Fitting a minibinder to a DUF4286 protein

Our starting design is a 78-residue minibinder that lays its first helix across the target's sheet and pairs its first strand with the sheet's edge. The target is a DUF4286 domain-containing protein from a Bacteroidota bacterium.

Target sequence: MIIYNTTINVNDDIVDDFINWIKQKYIPKIIDTRLFIEVNLFEVLVEEEMGGITFSLQHSIRSIDDYNEFNEKYFQKFDKMFYDKFTNNYVTFSSILQKVEL

Starting design: MVREMVLRALDAARELLAAFVADGWRIRSVTLNVPSDDGPESREELRALAEAYYREHFGDLLADSGVEVEFEFRFSPR

The two are predicted to dock like this:
């Protein structure tokens, strides 16, 4: 099991537009690639005042091979979608995580 | 503005990754993406900021992962 997690900090004034766009545009299109088991959006709750709103966009993937296919075939499309819509209003920190077998 | 967003994203990501590692996940790679039309000097400043933060605050996560983490900066779409 692989998680492709994107931590996204967004400017306060675009938060509602960001949430709507993720739910109505991003998630349907990325699920349509058939490479993801599920994709969920979470708000990152922090104990301290940090400014802005931070989200975790978690993509569940069966294998690293499926992630590599996403990265080769689709990453640029989705990266451009974000850029065209929200440039200068977001920063992402992406990570690839693998569950250790029990 | 972008500077603060970078620090916020890194800090939140560090906390989230620490929770994943504690739950038995291993980090395979990380990427910072700063979609900005700023010039090369601004990009170099943001890189130095992010690298300093990473060096100071991500070290224990690397030790727990057992995999060398590759840190990549992106400042425009590909």
């Amino acid at each position: 099991m692989i998680i492709y997690n994107t931590t996204i900090n967004v400017n306060d004034d675009i938060v509602d537009d960001f949430i709507n766009w993720i739910k109505q545009k991003y998630i349907p299109k990325i699920i349509d690639t058939r490479l993801f088991i599920e994709v969920n959006l979470f708000e990152v709750l922090v104990e301290e005042e940090m400014g802005g709103i931070t989200f975790s966009l978690q993509h569940s993937i069966r294998s690293i091979d499926d992630y590599n296919e996403f990265n080769e075939k689709y990453f640029q499309k989705f990266d451009k979608m974000f850029y065209d819509k929200f440039t200068n209003n977001y920063v992402t920190f992406s990570s690839i995580l693998q569950k250790v077998e029990l | 503005m972008v500077r603060e967003m970078v620090l916020r994203a890194l800090d939140a990501a560090r906390e989230l990754l620490a929770a994943f590692v504690a739950d038995g996940w291993r980090i395979r790679s990380v990427t910072l993406n700063v979609p900005s039309d700023d010039g090369p000097e601004s990009r170099e400043e943001l890189r130095a900021l992010a690298e300093a933060y990473y060096r100071e605050h991500f070290g224990d996560l690397l030790a727990d992962s057992g995999v060398e983490v590759e840190f990549e900066f992106r400042f425009s779409p590909r």

The binder's strand hydrogen-bonds to the backbone of target T92, S94, I96 and Q98, while side chains from strand and helix cover target V91, F93 and L97. All structures and binding changes here are computed predictions, not observations. Replacements are always in the binder, and each design is built on, and compared with, the current lead.

We begin with F20→V + W25→R + F71→Y, and predicted affinity decreases sharply. The model cannot place this binder reliably, so there are no new contacts to read. Binder F20 and W25 both covered target I3 and L97, which a small valine and a charged arginine may do poorly.

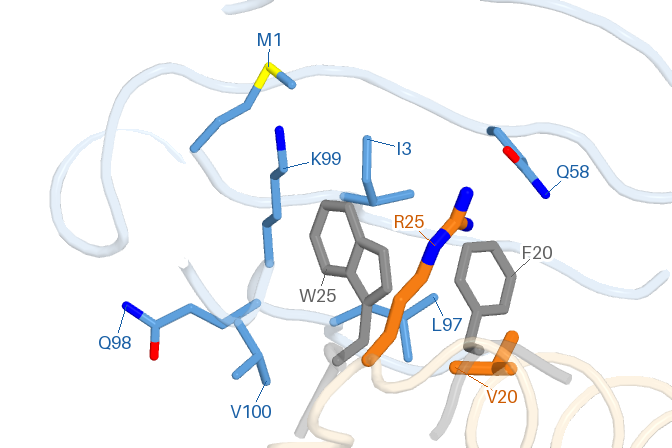
W25→R and F20→V near target I3, L97 and K99, with old side chains gray, new ones orange and target residues blue. The close-ups each come from a single predicted structure, whose polar contacts are dashed; a bond that most other predictions lack is treated as absent in the text.

I27→D + P77→N is expected to be a much weaker binder. The aspartate still lies against target L97, probably an uncomfortable place for a charge, and the asparagine gives up proline's contact with target Y83.

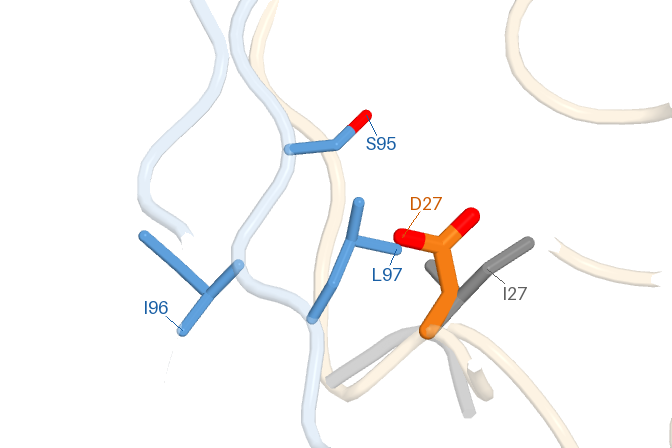
I27→D beside target S95, I96 and L97.

With A9→V + W25→F, predicted affinity increases. Alanine reached only target V91, whereas valine also meets T7, I8, N9, T92 and F93, apparently filling spare room under the helix. Phenylalanine keeps all of tryptophan's partners. The contacts point toward valine, though the two are not tested separately. This becomes the current lead.

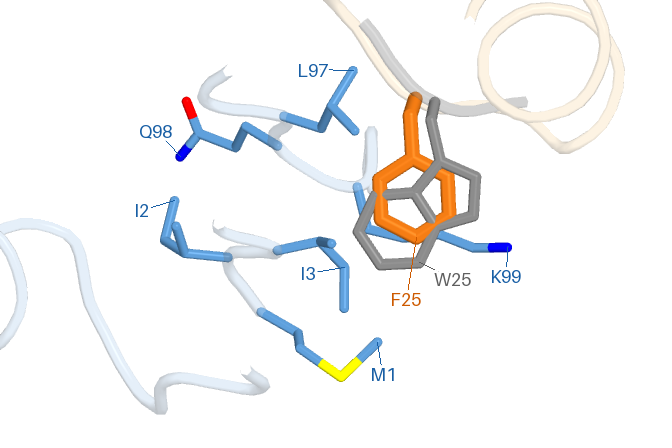
W25→F among target M1, I3, L97, Q98 and K99.

Next comes M5→W + L10→Y + V34→F, expected to be a far weaker binder. The three aromatics stay on target V91 or F93, but binder V9 loses target T7, I8 and T92. The added bulk may prop the helix away from the sheet.

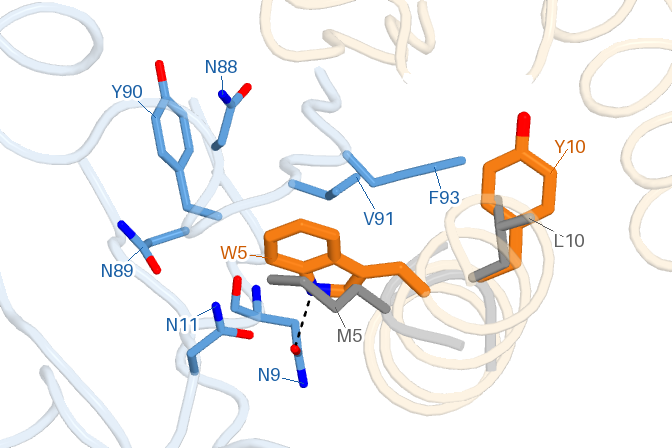
M5→W and L10→Y near target N9, V91 and F93.

For A13→Q + F25→N + P35→Y, predicted affinity decreases steeply. Glutamine gains hydrogen bonds to target N5, T7 and S95, and tyrosine trades bonds to target T87 and N88 for one to D79. Asparagine, however, retains only L97 of phenylalanine's partners. New polar bonds seem not to repay the lost coverage.

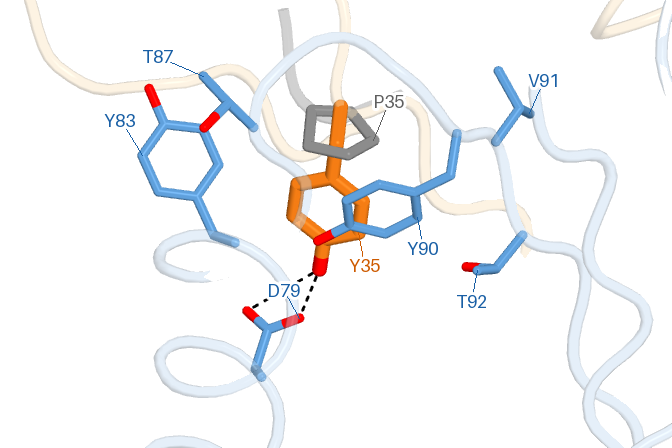
P35→Y near target D79, Y83 and Y90.

V6→A + R28→L + P77→S is expected to be a weaker binder. Alanine hardly reaches target V91, serine only grazes target Y83, and leucine cannot make arginine's hydrogen bond to target Q98. Any of these losses could contribute.

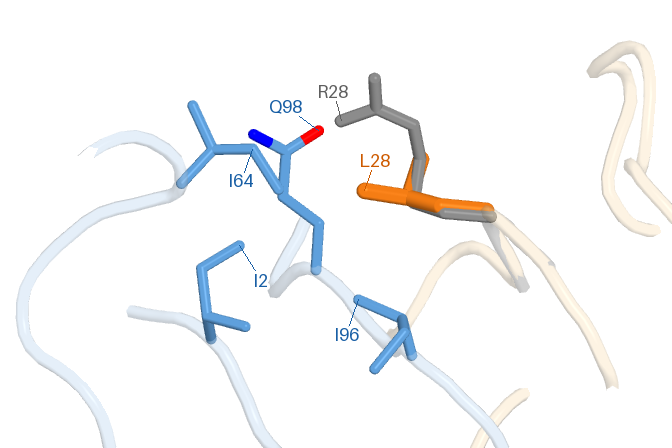
R28→L beside target I96 and Q98.

Now take R8→S + F71→L, where predicted affinity increases. Serine sheds arginine's side-chain packing but still hydrogen-bonds to the backbone of target M50 and G51, and leucine takes over phenylalanine's contact with target F93. Binder F20 also reaches target Q58. These contacts do not clearly explain the gain, but both replacements join the current lead.

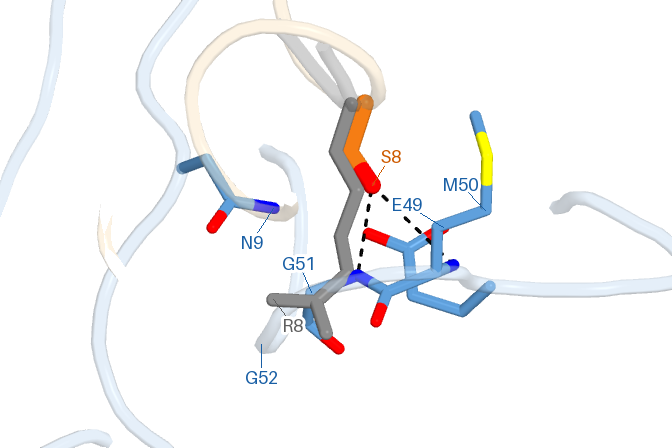
R8→S near target N9, M50 and G51.

L16→F + D23→E + L71→T gives what is expected to be a weaker binder. The phenylalanine settles against target V44 and S56, which leucine missed or only brushed. But glutamate loses aspartate's salt bridge to target K99 despite carrying the same charge, and threonine lets go of target F93.

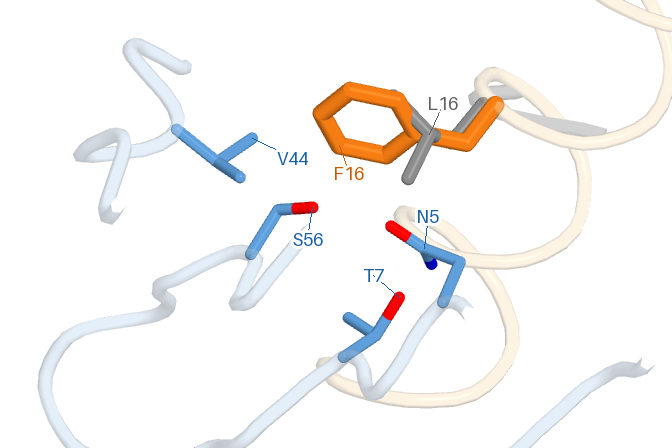
L16→F near target V44 and S56.

Predicted affinity decreases with F25→L + L32→I. Leucine no longer reaches target K99, and binder D23 loses its bonds to that lysine. Isoleucine shifts from target F93 to V91. Both remain hydrophobic, so shape probably matters here.

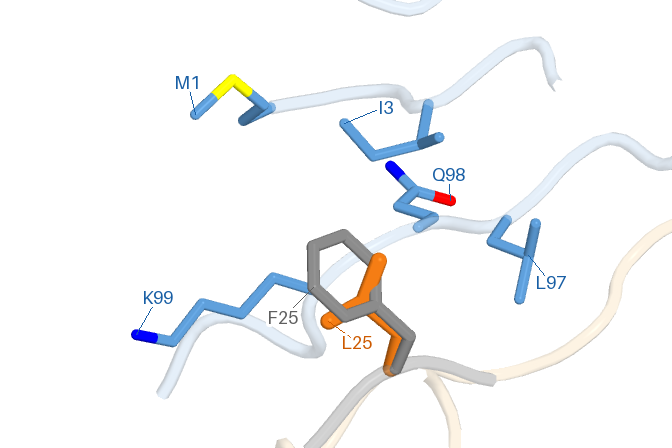
F25→L beside target I3, L97 and K99.

With M1→Q + F25→M, predicted affinity is about unchanged, and the current lead stays. Glutamine drops the contact with target N11, while methionine, long and flexible, keeps the ring's contacts with target I3, L97, Q98 and K99. Binder D23 loses its salt bridge here too, which suggests that bridge is dispensable.

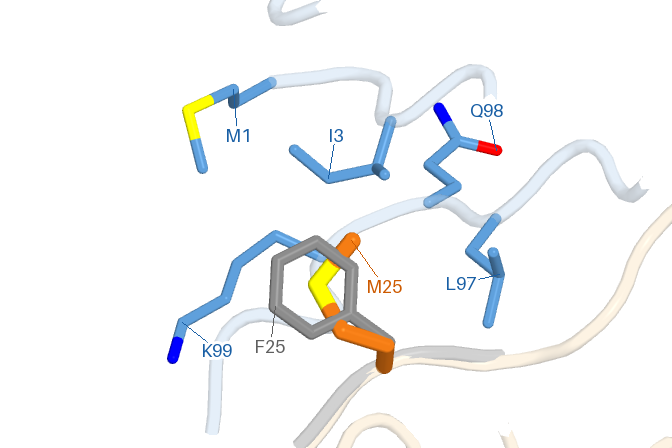
F25→M beside target I3, L97, Q98 and K99.

T31→V + L71→Y is expected to be a weaker binder. Valine preserves the backbone pairing with target S94, but tyrosine has no lasting hold on the target where leucine touched F93. Threonine lost the same contact, so position 71 may prefer a purely nonpolar side chain.

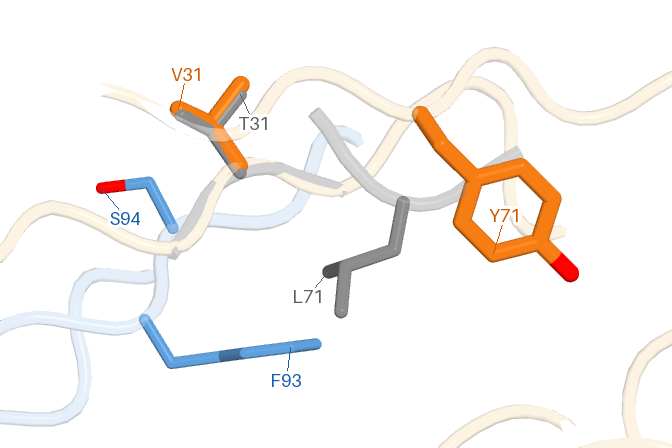
T31→V and L71→Y near target F93 and S94.

E4→N + F20→L leaves predicted affinity essentially level and is not carried forward. Asparagine touches target M50 as glutamate did. Leucine gives up target I3 and Q58 but holds L97, which may be the contact that counts at this position.

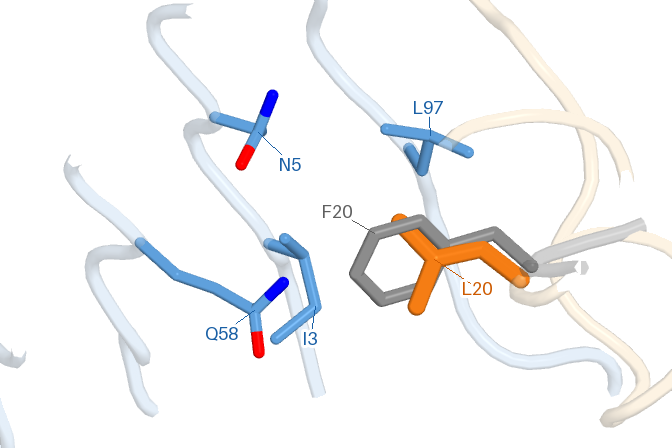
F20→L near target I3, Q58 and L97.

For F25→I + T31→I, predicted affinity decreases greatly. Position 31 still pairs with target S94, but position 25 touches only L97, as it did with asparagine, and binder D23 detaches from target K99. Isoleucine, branched close to the backbone, seems to lack the reach of phenylalanine or methionine.

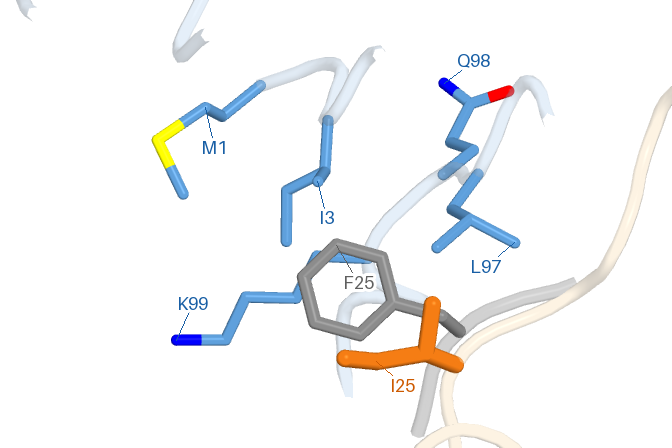
F25→I near target I3, L97 and K99.

F20→Y + N33→L + F58→Q is expected to be a weaker binder. Tyrosine keeps target I3 and L97 and adds a hydrogen bond to Q58, and leucine keeps the backbone pairing with target T92. Glutamine, though, abandons target F93, plausibly leaving that ring less well buried.

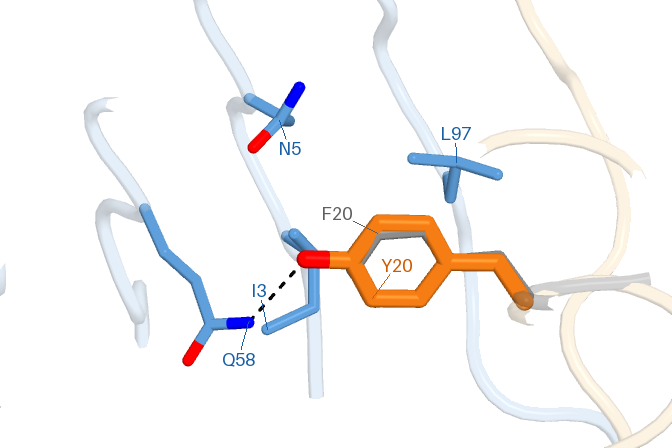
F20→Y among target I3, N5, Q58 and L97.

With M1→Q + L32→K, predicted affinity decreases markedly. Glutamine again loses target N11, but it was tolerated earlier, so suspicion falls on lysine. It lies against target F93 as leucine did, probably bringing a charge into a hydrophobic patch, and nearby binder V34 loses target V91.

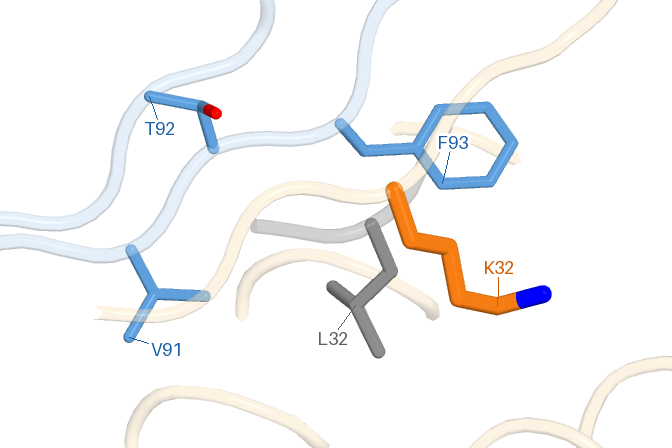
L32→K beside target V91, T92 and F93.

M5→K + T31→P + P77→S is expected to be a much weaker binder. Lysine hydrogen-bonds to target N11 but loses methionine's contacts with N9 and V10, and serine leaves target Y83. Proline retains a backbone bond to target S94, yet having no amide hydrogen, it likely suits a paired strand poorly.

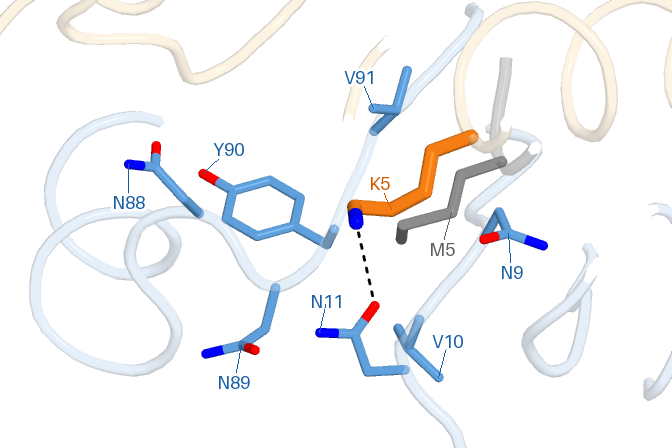
M5→K near target N9, N11, Y90 and V91.

For S29→T + P35→G + R78→S, predicted affinity increases. Threonine keeps serine's pairing with target I96 and adds a side-chain bond to that backbone. Glycine gives up proline's packing against target Y83 and Y90 but gains a backbone bond to Y90, perhaps extending the strand pairing. Serine exchanges arginine's contacts with target N71, F75 and Q76 for a side-chain bond to D79. Credit cannot be divided, and all three enter the current lead.

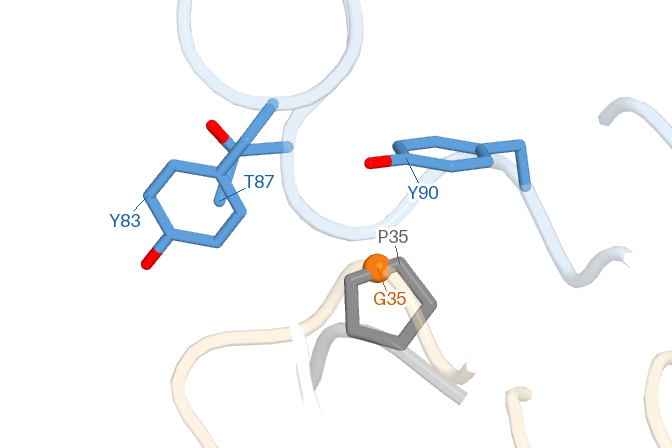
P35→G near target Y83, T87 and Y90.

S36→A + P77→S is expected to be a weaker binder. Alanine barely reaches target N88, which serine rested against. The new serine at 77 still touches target Y83, but binder S78 loses its bonds to target D79 and binder D37 loses one to target N88, hinting that both loops shift.

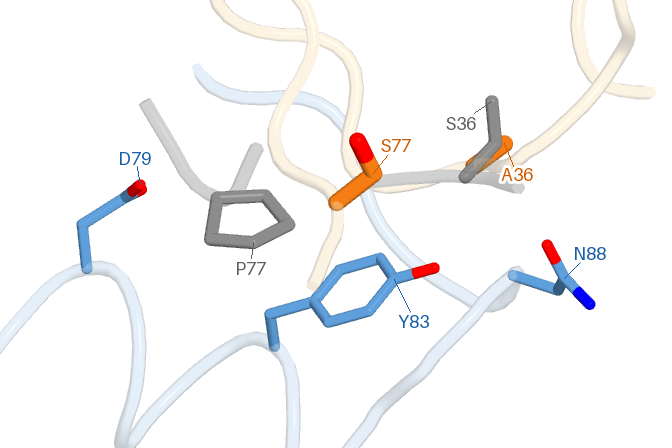
S36→A and P77→S near target D79, Y83 and N88.

The best design overall carries R8→S + A9→V + W25→F + S29→T + P35→G + F71→L + R78→S. It is expected to be a much stronger binder than the start, and its modelled interface is confident.

Final design: MVREMVLSVLDAARELLAAFVADGFRIRTVTLNVGSDDGPESREELRALAEAYYREHFGDLLADSGVEVELEFRFSPS

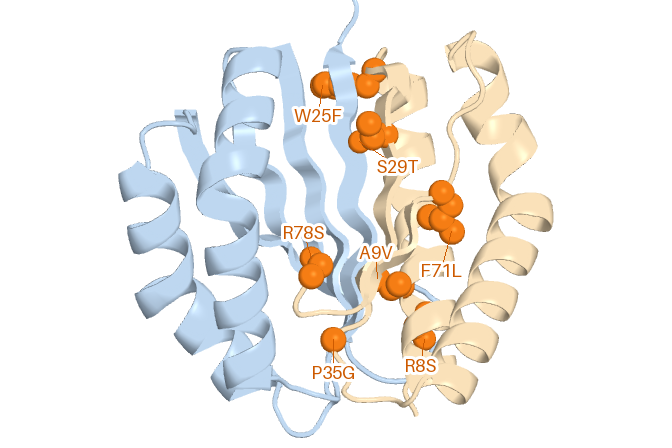
The whole final complex, with the target pale blue, the binder pale orange and side chains that differ from the start as orange spheres.

So what does this target want? The predictions favor a binder strand paired along target Y90 to Q98, with close-fitting nonpolar side chains beside it. Around target V91 and F93, that means methionine at binder position 5, valines at 6, 9 and 34, leucines at 10 and 32, and phenylalanine at 58, with leucine favored at 71. Around target L97, it means phenylalanine or leucine at 20, isoleucine at 27, and a side chain with reach, such as phenylalanine or methionine, at 25. At the margins, the favored design has threonine at 29, glycine at 35, serines at 8, 36 and 78, and proline at 77.

The predictions disfavor charges against the hydrophobic patches, several bulky aromatics crowded over V91 and F93, short side chains at 25 and proline within the paired strand. Because replacements came in groups, each single-position preference remains an inference.